# Fitting a nanobody to adenosylmethionine decarboxylase

A glutamate on a helix of adenosylmethionine decarboxylase marked the site: three consecutive residues of the starting nanobody touched it. Nearby lay a patch of alanines, bordered by glutamines and charged residues.

Target sequence: MANLHGCAGAENLVCNVDELRAKYLELVAEAGLVAVGECFHQFGEGGGVTGVVVLAESHLSVHTWPEKRFVTLDVFVCNLNCDNRAKARQLFAALVALFQPANQHAYEVERA

Starting nanobody: EVQLVESGGGLVQAGGSLRLSCVASGIDVRYAALAWYRQPPGNERDWVATIFRRSTDYADSVKGRFTVSRDNAKNTLYLQMNSLEPEDTATYYCWDFDDRIWGQGTLVTVSS

Predicted starting complex, target first:
């Protein structure tokens, strides 16, 4: 999971639910993961976005605060399949890349 | 150990072209989220382009002039720079989002 600050490269994404959803689904597919559902919501015109993408054995979430140039994102994976962990790390990196943060606080938690 | 080594910089006249290389070791460029950044003299690093699988993104200032690509067999990331302008003068770095590691940089000087 990560808290992203100073998100300069994502001005249209952090305030546009349709663009954010489309880019998330694109990157999920590019990582070789399969989305089985999604839900994205925008809080008014140009407001923040909250979203979730459901994967076969995992999920991911995103919240944006355009007025603060701040994004939170989480990638959760089942640890029973090592191939999915590698893809999830690659997806996490790509999602961070999407927002171009000046600073990030990233945490990784392993669940046995 | 992850290492990124940039090369291909040099002096070029305005309107010219140059191709930068970033040879990676310890990661597989096929799956990595990688980017080019540049640091103009006396300024902060600016994002230039990102590649993840088949997904590419560019800063507005370089769209249509720069192309990011990779050669999976050589484990190398490329930046093709066309129609260079004096404002493109900078040290160019490659960046790995997953490992959060920079290369050493390669200097590009565009003369008028």
């Amino acid at each position: 999971m990560a808290n992203l600050h100073g998100c300069a490269g994502a001005e249209n994404l952090v305030c546009n639910v349709d663009e954010l959803r489309a880019k998330y689904l694109e990157l999920v597919a590019e990582a070789g993961l399969v989305a089985v559902g999604e839900c994205f919501h925008q809080f008014g015109e140009g407001g923040g976005v909250t979203g979730v993408v459901v994967l076969a054995e995992s999920h991911l979430s995103v919240h944006t605060w355009p007025e603060k140039r701040f994004v939170t994102l989480d990638v959760f994976v089942c640890n029973l399949n090592c191939d999915n962990r590698a893809k999830a790390r690659q997806l996490f990196a790509a999602l961070v890349a999407l927002f171009q943060p000046a600073n990030q606080h990233a945490y990784e938690v392993e669940r046995a | 150990e992850v290492q990124l080594v940039e090369s291909g910089g040099g002096l070029v006249q305005a309107g010219g072209s140059l191709r930068l290389s970033c040879v990676a070791s310890g990661i597989d460029v096929r799956y990595a989220a990688l980017a080019w950044y540049r640091q103009p003299p006396g300024n902060e690093r600016d994002w230039v382009a990102t590649i993840f699988r088949r997904s590419t993104d560019y800063a507005d200032s370089v769209k249509g002039r720069f192309t990011v690509s990779r050669d999976n067999a050589k484990n190398t990331l490329y930046l093709q720079m066309n129609s260079l302008e004096p404002e493109d003068t900078a040290t160019y770095y490659c960046w790995d989002f997953d490992d959060r590691i920079w290369g050493q940089g390669t200097l590009v000087t565009v003369s008028s």

All structures and outcomes here are computed predictions, untested by experiment. Residues are numbered sequentially along each chain, without an antibody numbering scheme. Each mutant was made from, and compared with, the current lead, meaning the best design up to that point.

## 1. F52L

Predicted affinity fell sharply after F52L. Phe52, in the binder's second binding loop (CDR2), had rested against the target's Glu30, Ala31, Gln90 and Ala94. With leucine, no reliable binding pose emerged. Leucine is also hydrophobic, but may be too small to replace a broad, flat ring here.

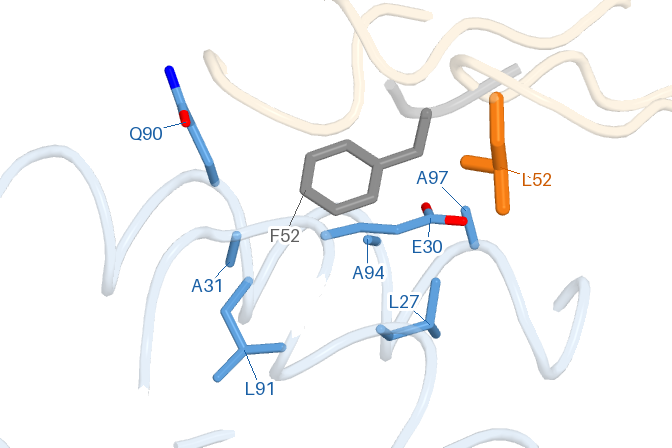
F52L, with the old side chain in gray, the new in orange, and target residues including Glu30, Ala31, Gln90 and Ala94 in blue. Here and below, any dashes link polar atoms that lie close in one sampled model; some don't hold up in repeat predictions, and the text doesn't count them.

## 2. F52L, D98W and R100V

The modelled effect of F52L, D98W and R100V was a large reduction in binding. The binder's Asp98, in CDR3, had only grazed the target's Arg89 and Ala93, as Arg100 had its Gln104 and Ala106. The complex was again uncertain, so the extra swaps did not rescue Leu52.

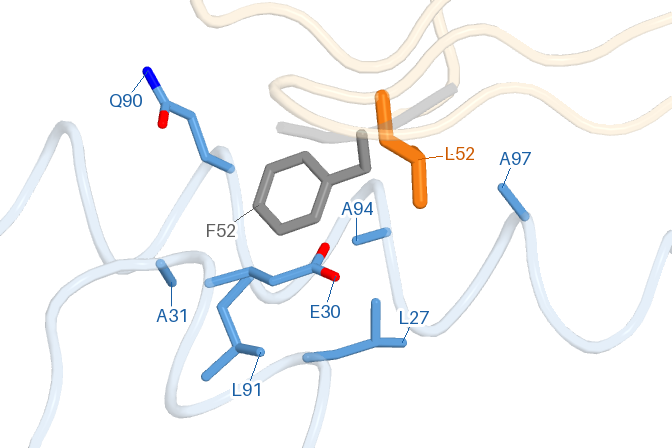
F52L beside target residues Glu30, Ala31, Gln90 and Ala94.

## 3. D99G

The D99G mutant gained predicted affinity and became the current lead. Neither residue at this CDR3 position made lasting contact with the target, so direct contacts do not explain the gain. Flexible glycine may have let the loop settle differently: neighbouring Asp98 now formed a salt bridge with the target's Arg89.

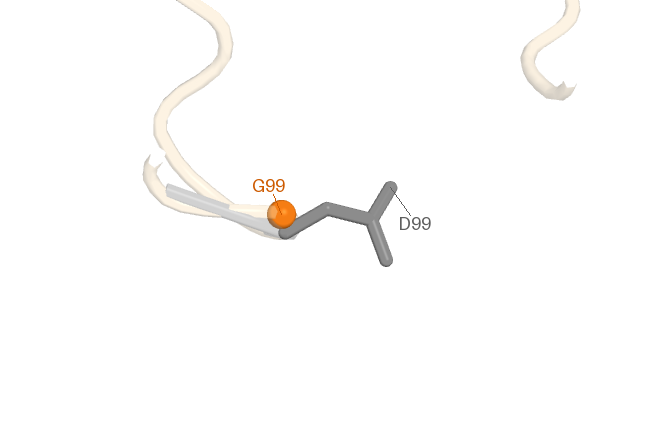
D99G, with no target residue near enough to be drawn.

## 4. F52I, R53Y and D98W

Together, F52I, R53Y and D98W severely compromised predicted affinity, leaving no dependable pose. Besides the Phe52 ring, the binder gave up the Asp98 salt bridge and Arg53, which had hydrogen-bonded to the target's Gln90 and Glu30 backbone. Any of these losses could have contributed.

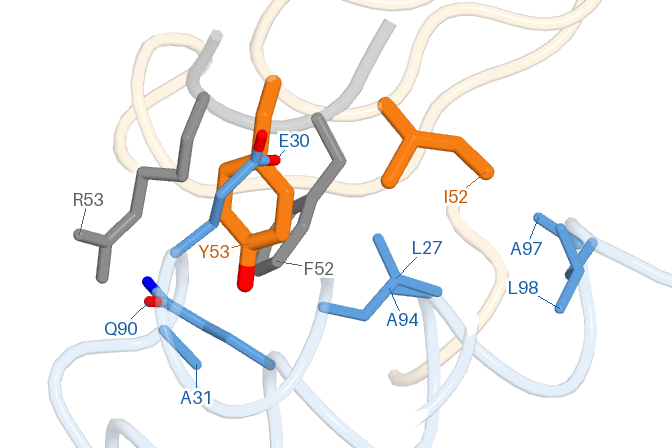
F52I and R53Y near target residues Glu30, Ala31, Gln90 and Ala94.

## 5. F97Y and D98K

Computed affinity dropped steeply after F97Y and D98K, and the binder could not be placed reliably. Its Phe97, in CDR3, had covered the target's Ala93, Val96 and Ala97. Lysine reversed the charge that had paired with the target's Arg89, making repulsion plausible, although neither swap was tried alone.

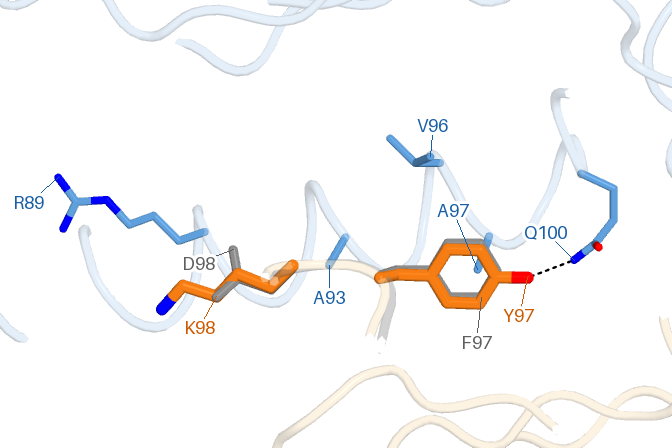
F97Y and D98K with target residues Arg89, Ala93, Val96 and Ala97.

## 6. A33T and F97Y

Against the current lead, A33T with F97Y improved modelled binding, and both were kept. In CDR1, Thr33 preserved alanine's packing against the target's Ala93 and Ala94 and added a hydrogen bond to the Ala94 backbone. The binder's Tyr97 still covered Val96 and Ala97 but left Ala93.

Neither swap can take sole credit. Tyrosine's acceptance here does suggest that Lys98 was the previous mutant's main problem.

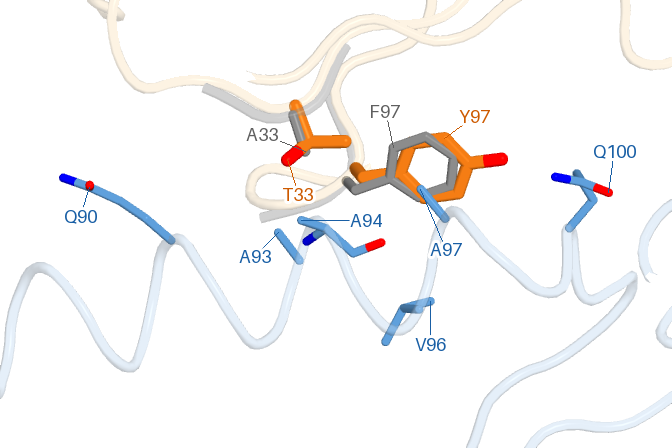
A33T and F97Y facing target residues Ala93, Ala94, Val96 and Ala97.

## 7. R53K

The R53K mutant roughly kept its predicted affinity and was not adopted. Lysine, also long and positive, still lay against the target's Glu30 and bonded to its backbone. Arginine's hydrogen bond to the target's Gln90 disappeared, apparently at little cost.

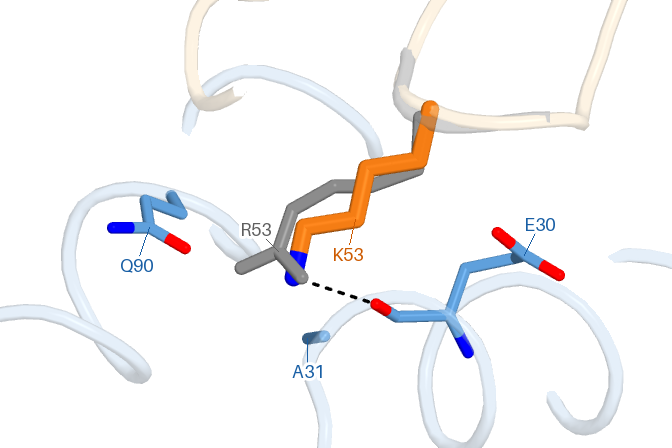
R53K beside target residues Glu30, Ala31 and Gln90.

## 8. V29I and D98T

The V29I and D98T swaps left expected affinity about the same, and the current lead stood. Binder position 29 had no stable target contact either way. Asp98 by now only brushed the target's Arg89 and Ala93, and threonine brushed Ala93, so there was probably little to lose.

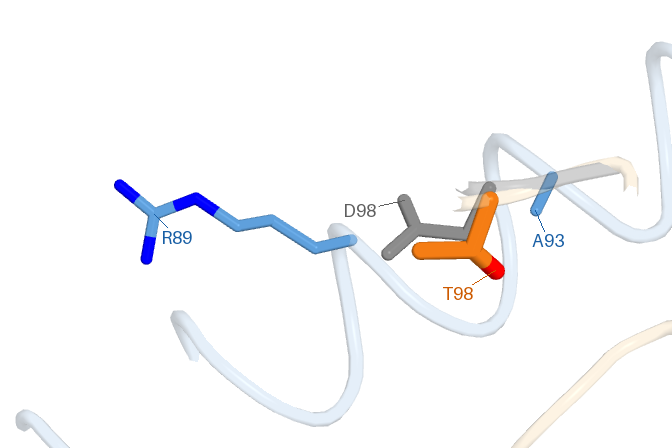
D98T near target residues Arg89 and Ala93.

## 9. A32D, R53K and S55Y

Predicted affinity improved after A32D, R53K and S55Y, and all three were carried forward. In CDR2, Ser55 had hydrogen-bonded to the target's Glu26. Tyr55 instead bonded to Lys23 and lay across Lys23, Glu26 and Leu27, a stretch of target helix offering both carbon surface and polar groups.

The binder's Lys53 retained only packing with Glu30, its position 32 remained without stable contact, and its Asp98 settled against Ala93. Tyrosine's wider footprint is an attractive explanation, but no mutant isolated it.

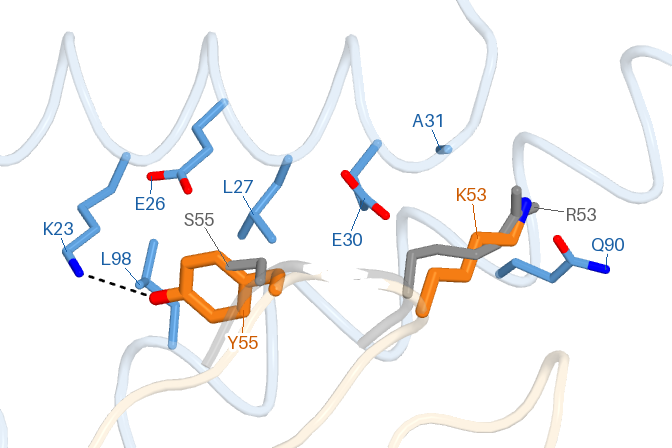
S55Y and R53K with target residues Lys23, Glu26, Leu27 and Glu30.

## 10. F52S and K53Y

The computed effect of F52S with K53Y was much weaker binding, without a credible pose. Both original residues had leaned on the target's Glu30. Small, polar serine probably could not cover the surface under Phe52, while tyrosine removed a positive charge beside the glutamate.

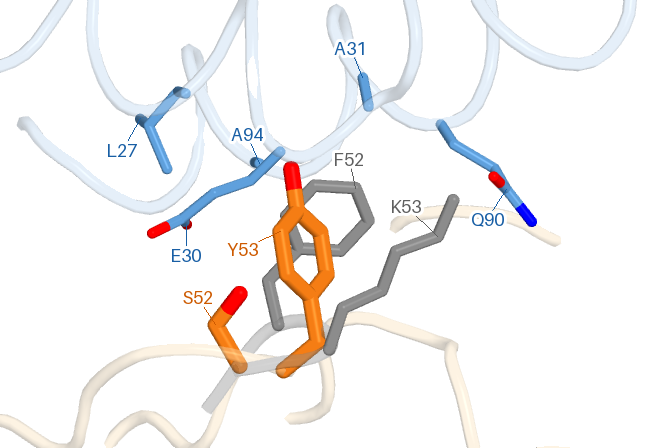
F52S and K53Y near target residues Glu30, Ala31, Gln90 and Ala94.

## 11. F52Y and Y97R

The mutant carrying F52Y and Y97R lost much of its predicted affinity, and its placement was uncertain. Arginine put a charge where a ring had covered the target's nonpolar Val96 and Ala97, and Tyr52 added a hydroxyl to the ring that had met Ala31 and Ala94. Either could have been costly.

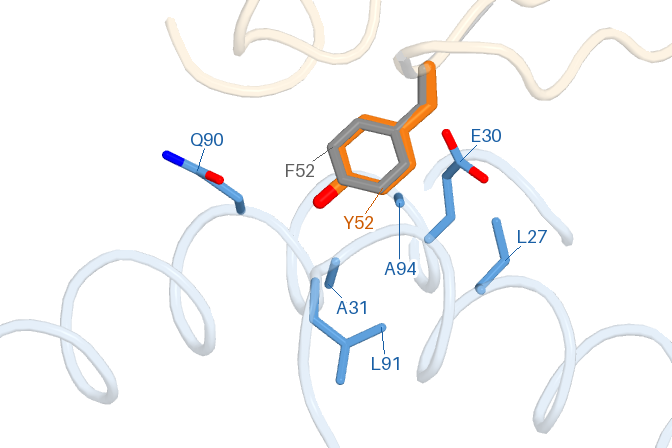
F52Y, laid onto the earlier design's pose, with target residues Leu27, Glu30, Gln90 and Ala94.

## 12. R54Y

The R54Y swap badly compromised modelled affinity. In CDR2, Arg54 had hydrogen-bonded through its backbone to the target's Glu30. Tyr54 held no lasting contact, and the binder shifted. Because tyrosine has the same backbone, arginine may have helped indirectly, through loop shape or attraction to the acidic helix.

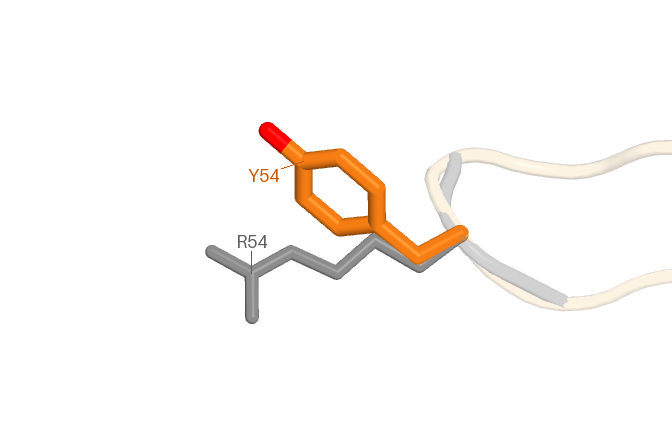
R54Y, with the old binder laid onto the new pose and no target residue close enough to draw.

## 13. T33H, T50I and R100T

Expected affinity was greatly reduced after T33H, T50I and R100T, with no trustworthy pose. The binder's Thr33 had sat against the target's Ala93 and Ala94, Thr50 had skimmed its Ala97, and Arg100 had rested on its Gln104. Histidine may have crowded the helix, though the three effects cannot be separated.

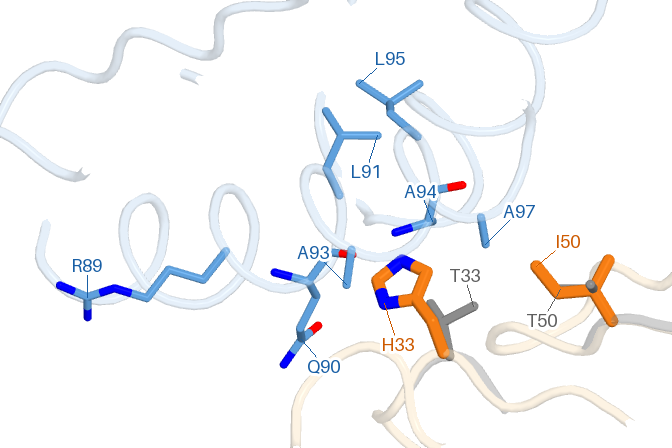
T33H and T50I, laid onto the earlier design's pose, with target residues Ala93, Ala94 and Ala97.

## 14. Y31T, T33I and F52Y

Relative to the current lead, Y31T, T33I and F52Y greatly reduced predicted binding. The binder's Thr31 traded packing against the target's Gln90 for a backbone hydrogen bond. Ile33 reached Gln90 but lost the bond to the Ala94 backbone, while Tyr52 added contact with Leu27 and a bond to Gln90.

Elsewhere, new hydrogen bonds reached the target's Gln100 and Glu30 backbone, but the binder's Tyr55 lost its bond to Lys23, Tyr97 left Val96, and Asp98 left Ala93. These contacts do not readily explain so large a drop, and new hydrogen bonds evidently did not guarantee a better design.

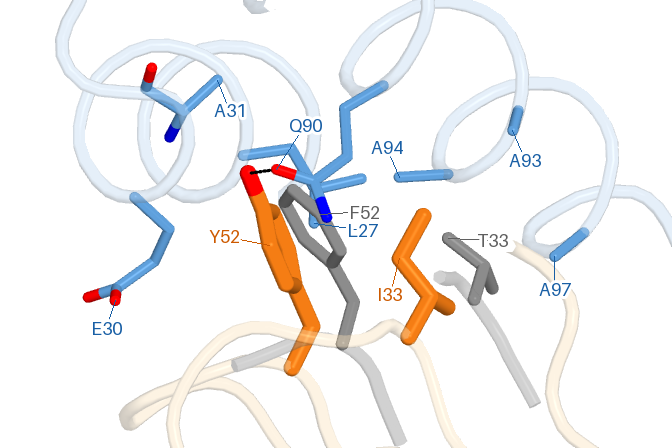
T33I and F52Y among target residues Leu27, Glu30, Gln90, Ala93 and Ala94.

## 15. T50F

The T50F mutant kept about the same computed affinity and was set aside. In CDR2, phenylalanine pressed against the target's Ala97 and Leu98, where threonine had hardly reached Ala97. The binder's Tyr55 lost its hydrogen bond to Lys23, perhaps cancelling the benefit.

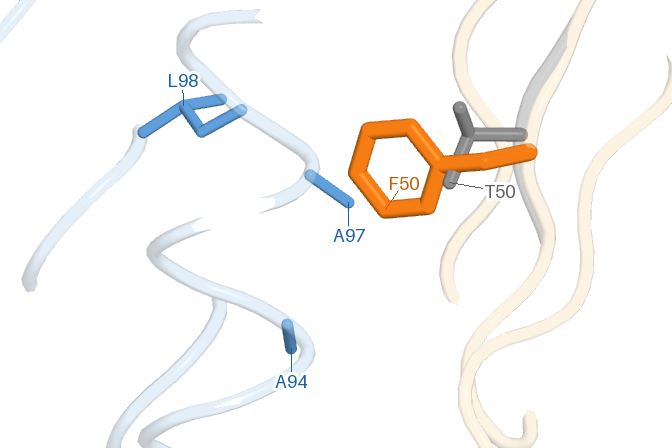
T50F beside target residues Ala94, Ala97 and Leu98.

## 16. F52D

The F52D swap severely weakened predicted affinity and gave no convincing complex. Aspartate removed the ring spanning the target's Glu30, Ala31, Gln90 and Ala94. Its charge would probably be costly to bury and repelled by Glu30.

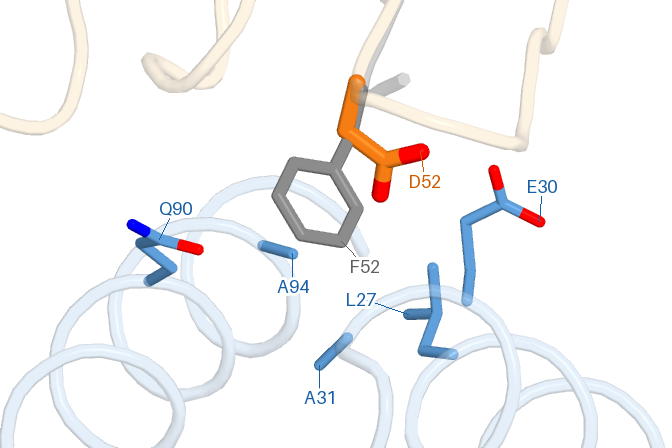
F52D, laid onto the earlier design's pose, with target residues Glu30, Ala31, Gln90 and Ala94.

## What this target wants

The best design was mutant 9, which carried A32D, A33T, R53K, S55Y, F97Y and D99G. It was predicted to bind far better than the start, with a confidently modelled interface.

Final nanobody: EVQLVESGGGLVQAGGSLRLSCVASGIDVRYDTLAWYRQPPGNERDWVATIFKRYTDYADSVKGRFTVSRDNAKNTLYLQMNSLEPEDTATYYCWDYDGRIWGQGTLVTVSS

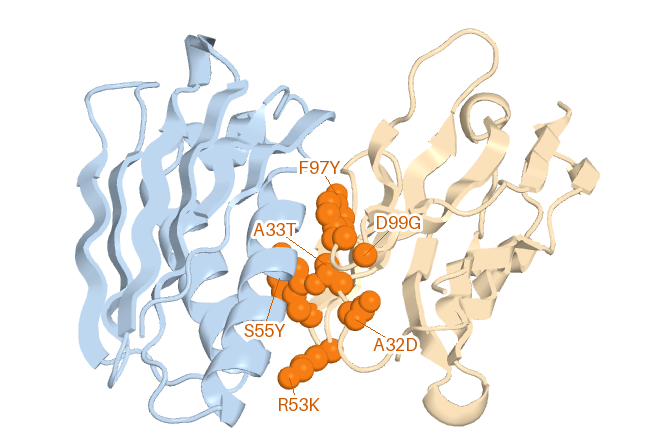
The final complex, with the target pale blue, the binder pale orange and side chains that differ from the start as orange spheres.

The predictions favor aromatic rings laid against the target's helices. The binder's Phe52 spans Glu30, Ala31, Gln90 and Ala94, its Tyr55 covers Lys23, Glu26 and Leu27, and its Tyr97 covers Val96 and Ala97. A small residue suits binder position 33, where threonine can also bond to the Ala94 backbone. The support for Thr33 and both tyrosines comes from combined swaps.

Beside the target's Glu30, the predictions favor arginine or lysine at binder position 53 and keeping arginine at 54. Glycine is preferred over aspartate at 99, despite making no stable contact.

Above all, they argue against replacing Phe52: every mutant that did so fared far worse, including leucine and aspartate alone. Tyrosine at 54 is also disfavored. Less certainly, since these came with other swaps, so are bulky residues at 33 and positive charges at 97 or 98.